The starting design was a 92-residue minibinder modelled against a universal stress protein from Pseudomonadota. Its third strand paired with an edge strand of the target, and its seventh strand lay beside a target helix and the target's N-terminus.

Target sequence: MYNRILVPVDGSPTSERALSEAIRLARLCSGAIRLLHVVDPITHVTGFERPDIYASRIRPALLDAGAQLLARASERVAAAGVPADTALHESISERVSEVVVEQARAWGADLIVIGTHGRRGIDRVLLGSDAEMVVRTSPVPVLLVRASAGPGTP

Starting binder sequence: GNRTVTVKVIAEDDRLIVGITVDDDDDEPDYIFAFPEKKSDGPHFTVTIRKDDKKAIITIKLKNGKTLKFIIFFDDDDDDYFLAFFEEDDDD

Here is the predicted structure of the unmutated complex.
């Protein structure tokens, strides 16, 4: 049974599908959810030509959008009767996958639920993505949920 | 109606990968589980699937005595489904 489920969210259809599955599992297990959003700086802007634009406009907008996304996700989880909290993390020098795994360890997650596009078969899903790196490095089971072409999926 | 469940298991050196597909759309699994395992047993696992109109029970027994059990509940509405997962040790 899963008591502490970590769910990274980014507002995409894949993350929304993953959250729905995590809510179902949490209700069955009487578990709790931590909603995690990782703000990832633009990689090639680490040599940023206009750092004042990033600091004054881009970063505050990204943090605000992340906070709003977490608030909406938190409302969904609460409406389902599942205990939840949120974590907003700005990745400065870390990969998104590293933040996810460390948050799982620090919070004591016993399951990570991540959405994926499902573009590849099981033998290929582990290449070239943050989800693959989470799978390779997670100390706990990882459930990947495909945002499939099933009913209700755009 | 009759739902189709397909299970693929890939054993790697440090983890077991289990893919589960419902209704066999396009060979892409709907769920992929990755279990950290130090001794993955590729050809030394058994898979049993028991299915009726309401659920499917997938049991994977590993040589090291661990049992992975997945229960897929079929929703009566709109071809939806829900997955529960359990880990069990294979005790005496």
């Amino acid at each position: 049974m899963y008591n502490r489920i970590l769910v990274p969210v980014d507002g995409s259809p894949t993350s929304e599908r993953a959250l729905s599955e995590a809510i179902r599992l949490a209700r069955l297990c009487s578990g709790a959810i931590r909603l995690l959003h990782v703000v990832d700086p633009i990689t090639h802007v680490t040599g940023f030509e206009r750092p004042d634009i990033y600091a004054s406009r881009i970063r505050p907008a990204l943090l605000d959008a992340g906070a709003q996304l977490l608030a909406r996700a938190s409302e969904r989880v609460a409406a389902a009767g599942v205990p939840a909290d949120t974590a907003l993390h700005e990745s400065i020098s870390e990969r998104v996958s590293e933040v996810v795994v460390e948050q799982a360890r620090a919070w004591g997650a016993d399951l990570i639920v991540i959405g994926t596009h499902g573009r590849r078969g099981i033998d290929r899903v582990l290449l070239g993505s943050d989800a693959e790196m989470v799978v390779r490095t997670s100390p706990v089971p990882v459930l990947l949920v495909r945002a499939s072409a099933g009913p209700g999926t755009p | 109606g009759n739902r189709t469940v397909t299970v693929k298991v890939i054993a790697e050196d440090d983890r077991l990968i289990v893919g589960i597909t419902v209704d066999d759309d396009d060979d892409e699994p709907d769920y992929i589980f990755a279990f950290p395992e130090k001794k993955s047993d590729g050809p030394h696992f058994t898979v049993t699937i028991r299915k009726d109109d309401k659920k499917a029970i997938i049991t994977i027994k590993l040589k090291n005595g661990k049992t992975l059990k997945f229960i897929i509940f079929f929703d009566d509405d709109d071809d939806d489904y829900f997955l529960a997962f359990f880990e069990e040790d294979d005790d005496d």

Binder residues D30, I32 and A34 formed backbone hydrogen bonds with target R146, L144 and V142, respectively, while binder D26, E28 and D30 made salt bridges with target R146. All structures were computer models, and all effects on binding were predicted from them rather than measured. Each mutant was built on, and compared with, the best design so far, termed the reference.

The first mutation was L to I at position 83, in the binder's seventh strand, where leucine grazed target E21 and L25. Predicted binding was essentially unchanged, and the starting design remained the reference. Isoleucine only brushed L25, suggesting that side-chain branching mattered little at such a marginal contact.

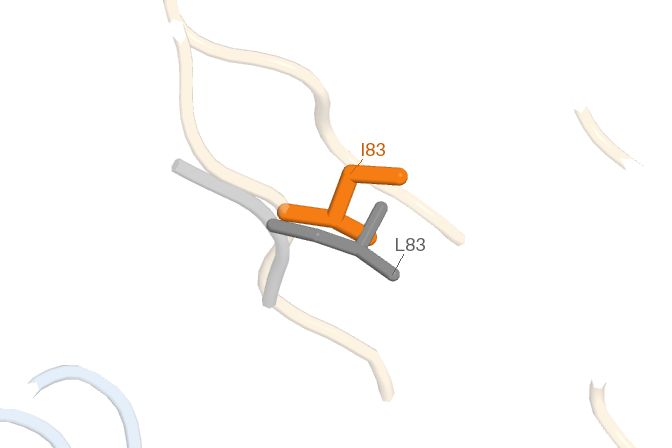
The L to I mutation at position 83 is shown with the old side chain in gray and the new one in orange; target residues, blue elsewhere, were too distant to draw. Dashes in these pictures mark polar contacts in a single prediction; the description keeps to bonds found in a majority of the models.

In the sixth strand, D to E at position 75 lengthened an acidic side chain that had no consistent contact with the target. The mutation was predicted to be tolerated and was not retained. Glutamate found no stable partner either, which probably explained the lack of effect.

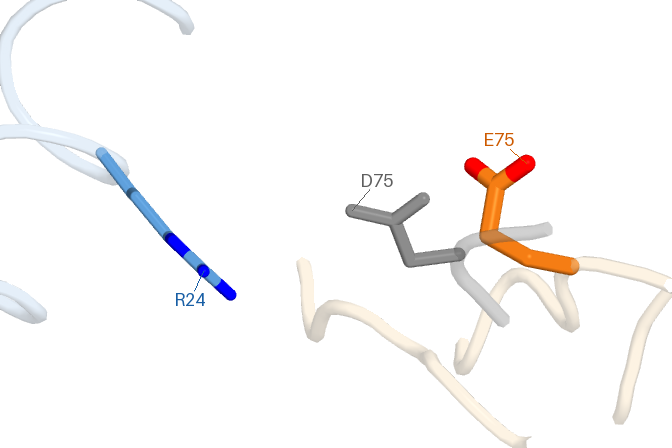
The D to E mutation at position 75 is shown with target R24.

The mutation F to D at position 82 removed a seventh-strand aromatic ring that rested against R24, L25 and L28 of the target helix. Predicted affinity stayed about the same, and the reference was kept. Aspartate formed a salt bridge with R24, and binder F85 gained contact with target L111. These interactions may have offset the lost packing.

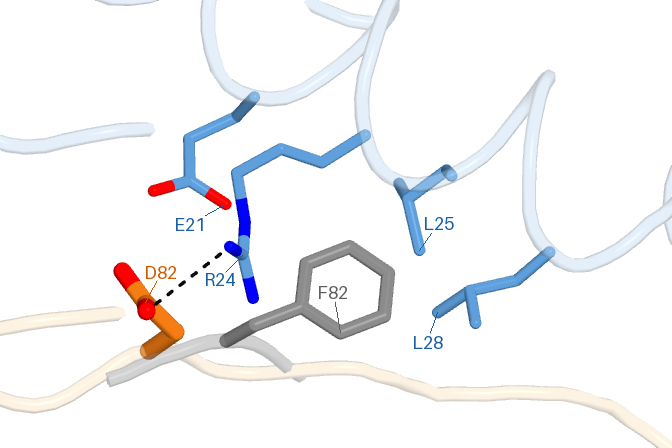
The F to D mutation at position 82 is shown with target E21, R24, L25 and L28.

In the third strand, F to D at position 35 replaced a ring that lay against target P141. Predicted binding was greatly reduced, and the mutant was discarded. It could not be placed reliably on the target, leaving its contacts unknown. Aromatic rings pack well against proline, and a short, charged side chain was probably a poor substitute on this nonpolar surface.

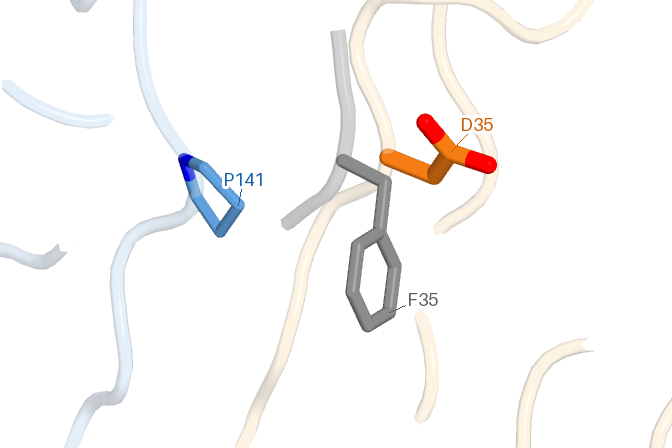
The F to D mutation at position 35 is shown with target P141, with the mutant superimposed on the reference pose.

The neighboring mutation, P to L at position 36, altered a residue in contact with target V140. It was predicted to impair binding severely, so proline was kept. The modelled arrangement was too uncertain to assign new contacts. Proline's compact ring and restricted backbone may have fitted this target loop in a way that the larger, more flexible leucine could not.

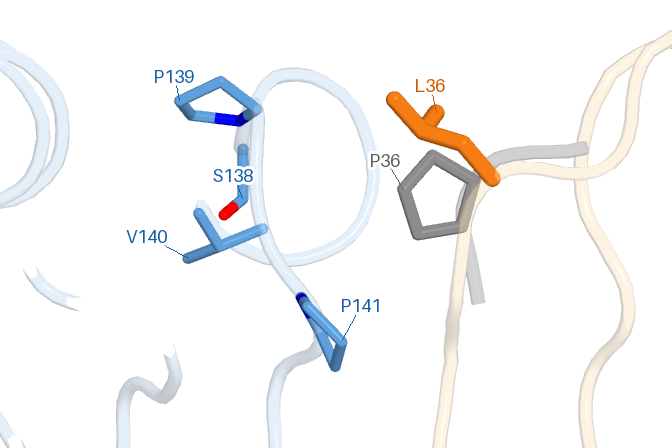
The P to L mutation at position 36 is shown with target S138, P139, V140 and P141.

In the second strand, R to L at position 15 removed an arginine that packed against target V135 and R136 and hydrogen-bonded to their backbone. Predicted affinity was far lower, and the reference stood. No dependable binding geometry emerged for the mutant. The two target residues lay at the end of a helix, where exposed carbonyls can accept hydrogen bonds, so leucine's lack of a side-chain donor was a plausible cause.

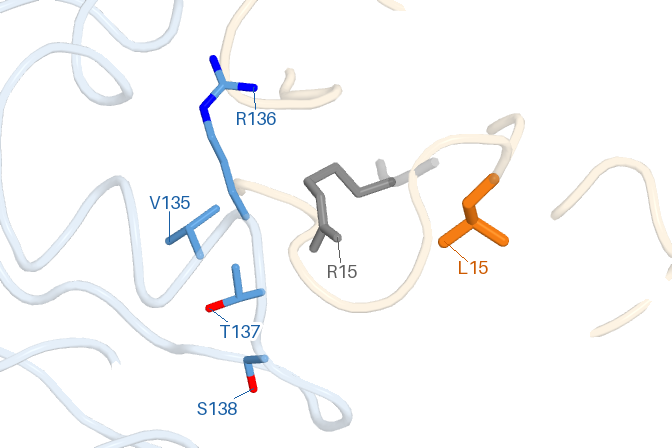
The R to L mutation at position 15 is shown with target V135, R136, T137 and S138, with the mutant superimposed on the reference pose.

The mutation F to I at position 85 replaced a seventh-strand ring that leaned on target Y2. Predicted binding was greatly improved, and this mutant became the reference. Isoleucine kept the Y2 contact and also reached target L143, while binder F33 gained packing against target P141. A smaller, β-branched side chain, of a kind that favors strand conformations, may have let this part of the binder settle better on the hydrophobic surface.

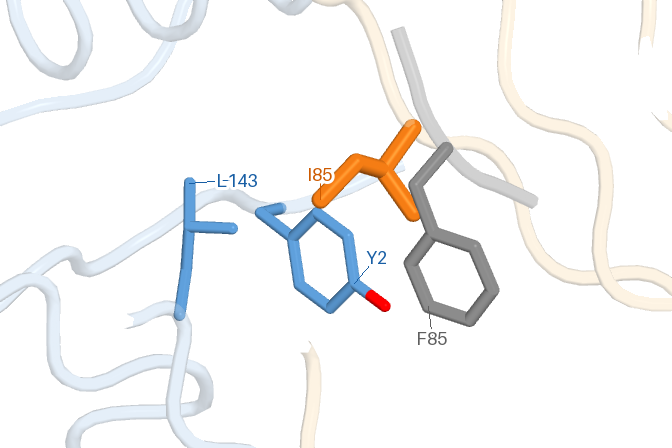
The F to I mutation at position 85 is shown with target Y2 and L143.

Beside it, A to E at position 84 put a long acidic side chain where alanine had made only glancing contact with target L25 and L28. Predicted affinity increased, and the mutant, carrying both E84 and I85, became the reference. Glutamate packed against target R24 and L28. Elsewhere, binder R15 gained packing and a hydrogen bond to the backbone at target R136, and binder E28 gained contact with target R119. The longer reach probably helped, and the positive charge of R24 may have suited an acid, although no salt bridge was seen.

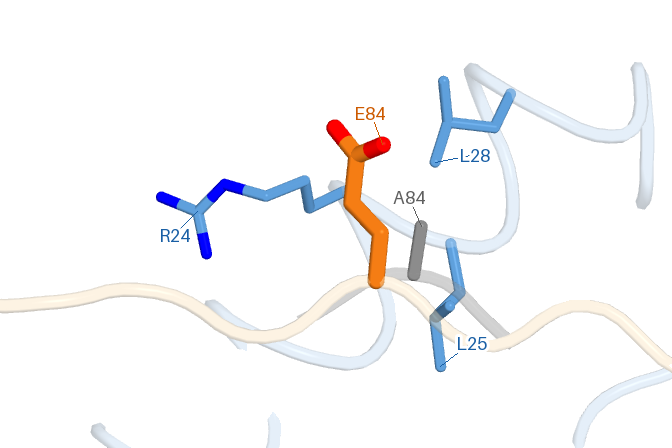
The A to E mutation at position 84 is shown with target R24, L25 and L28.

The mutation L to I at position 83 was then made in this new background, where leucine touched target L143 and hydrogen-bonded through its backbone to target E21. Predicted binding was about the same, and leucine was retained. Isoleucine preserved the hydrogen bond but lost L143, and binder R15 lost its packing against target V135. Neither lost contact appeared essential, and the backbone bond was available to either residue.

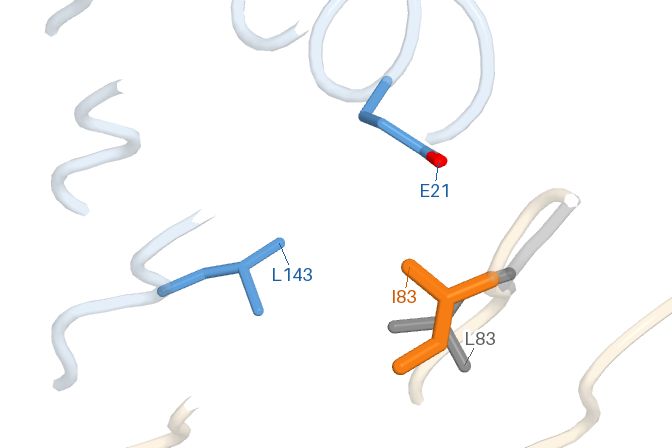
The L to I mutation at position 83 is shown with target E21 and L143.

In the third strand, A to L at position 34 enlarged a residue that sat against target V135 and paired with the backbone of target V142. The mutation was predicted to be highly damaging and was rejected. Leucine kept both interactions and added target L144, but binder R15 lost its packing against V135 and R136. Binder D80 also lost a salt bridge with target R17 while gaining contact with target P151. The extra bulk probably shifted the binder, so that a local gain came at a cost elsewhere.

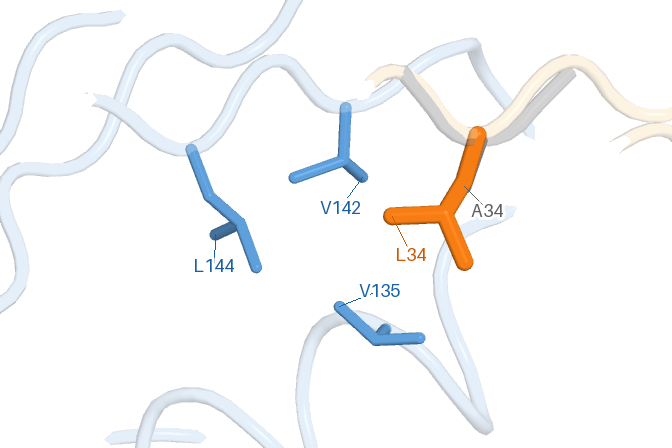
The A to L mutation at position 34 is shown with target V135, V142 and L144.

The mutation F to Y at position 82 added a hydroxyl to a ring that, in this reference, rested on target R24. Predicted affinity hardly moved, and phenylalanine stayed. Tyrosine made the same contact. Together with the earlier aspartate mutant, this suggested a permissive site, where arginine could partner either a ring or an acid.

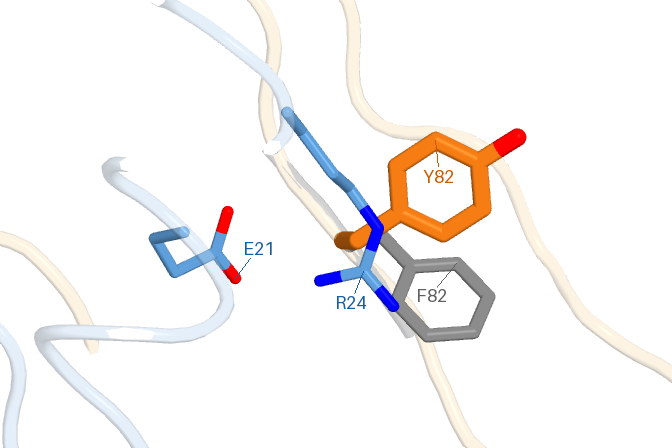
The F to Y mutation at position 82 is shown with target E21 and R24.

In the binder's C-terminal tail, D to P at position 90 replaced a residue with no persistent target contact. Predicted binding was effectively unchanged, and the mutation was not carried forward. Proline likewise engaged nothing, so charge and flexibility at this position probably had little bearing on the interface.

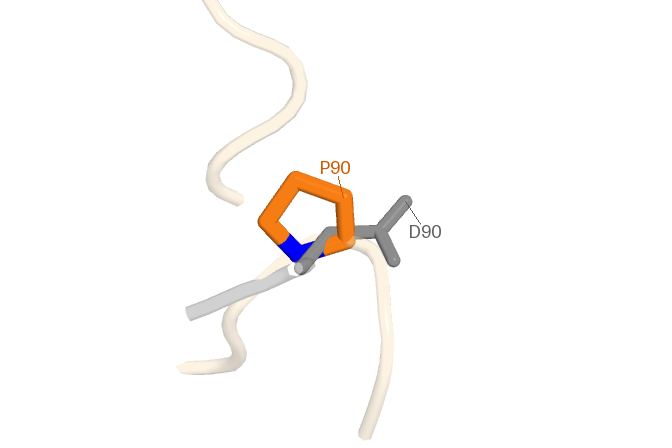
The D to P mutation at position 90 is shown, with no target residue near enough to draw.

The mutation I to V at position 32 shortened a third-strand residue that met target L144 through both side-chain packing and backbone hydrogen bonding. It was predicted to be tolerated, without displacing the reference. Valine maintained both interactions, presumably because it shared isoleucine's hydrophobic, β-branched character.

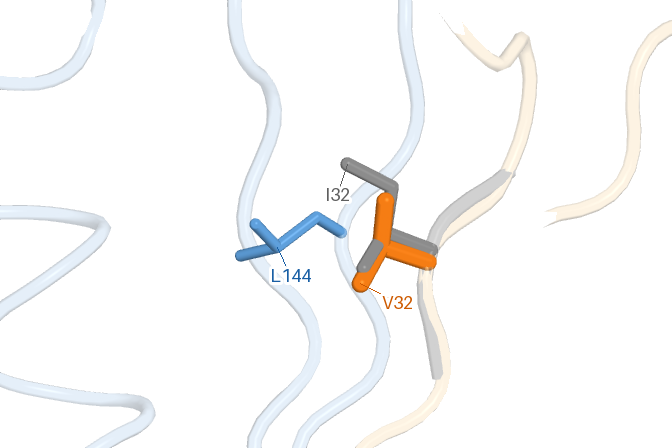
The I to V mutation at position 32 is shown with target L144.

With A to S at position 34, a hydroxyl was added to the alanine that contacted target V135 and paired with target V142. Predicted affinity was similar to that of the reference, which was kept. Serine preserved these interactions and added a hydrogen bond to the V135 backbone, while binder R15 lost its packing against V135. Set beside the leucine mutant, this implied that small size mattered more here than hydrophobicity.

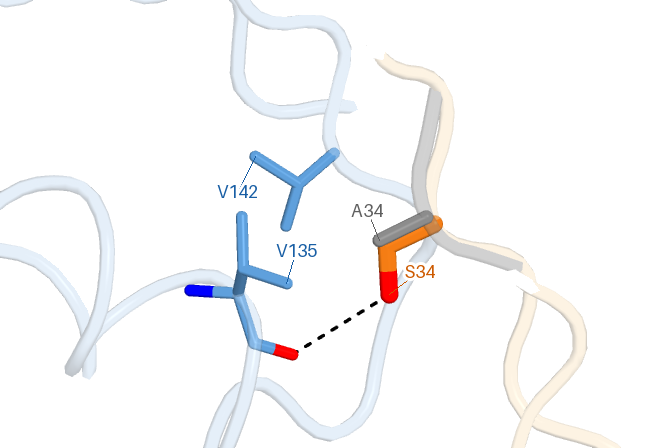
The A to S mutation at position 34 is shown with target V135 and V142.

The mutation I to V at position 85 trimmed a side chain that now nestled against target Y2, L25 and L143. Predicted binding remained about level, and isoleucine was retained. Valine only skimmed Y2 and L25, and binder E28 lost contact with target R119. Because losing L143 cost so little, the earlier gain at this position may have owed more to β-branching or removal of the ring than to that contact.

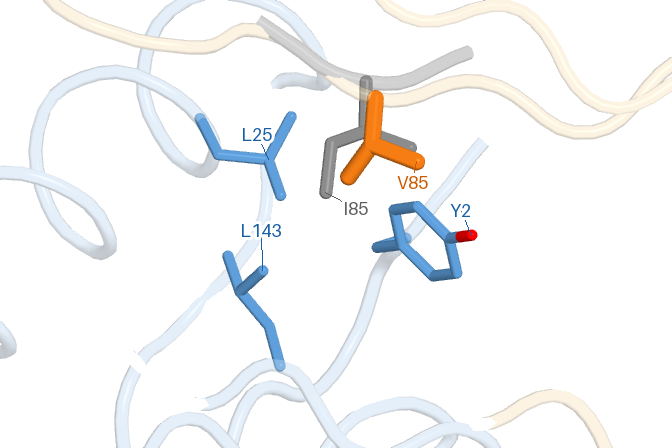
The I to V mutation at position 85 is shown with target Y2, L25 and L143.

The best design overall combined F to I at position 85 with A to E at position 84. Its predicted binding was greatly improved over the start, and its interface was modelled with confidence.

Final binder sequence: GNRTVTVKVIAEDDRLIVGITVDDDDDEPDYIFAFPEKKSDGPHFTVTIRKDDKKAIITIKLKNGKTLKFIIFFDDDDDDYFLEIFEEDDDD

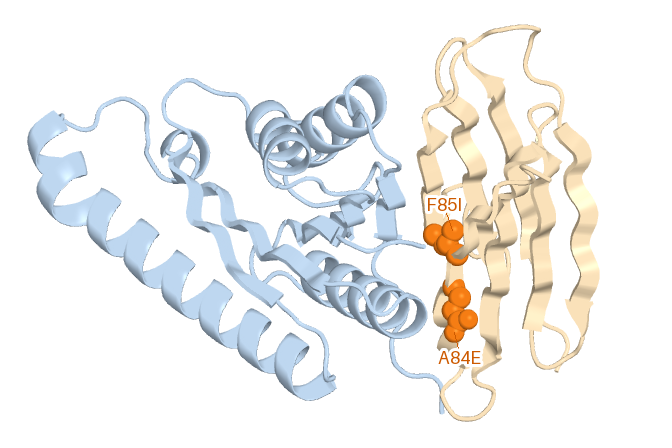
The final complex is shown with the target in pale blue, the binder in pale orange and the mutated side chains, E84 and I85, as orange spheres.

Taken together, the predictions favored a binder whose positions 30, 32 and 34 paired with the target strand from V142 to R146, with acidic residues near R146. Binder Y31 and F33 covered target L143, although neither was mutated. The most sensitive positions gathered around the target segment from V135 to V142. There the models preferred arginine at binder position 15 to bond with the helix end, a small residue at 34, phenylalanine at 35 against P141, and proline at 36. Either isoleucine or valine served at 32.

Along the binder's seventh strand, the predictions favored glutamate at 84, against target R24 and L28, and a β-branched aliphatic residue rather than phenylalanine at 85, near target Y2. Binder positions 75, 82, 83 and 90 accepted the substitutions tried without predicted benefit. The changes to avoid, judged by predicted affinity, were removing the hydrogen-bonding side chain at 15, adding bulk at 34, exchanging the ring at 35 for an acid, and replacing the proline at 36 with leucine.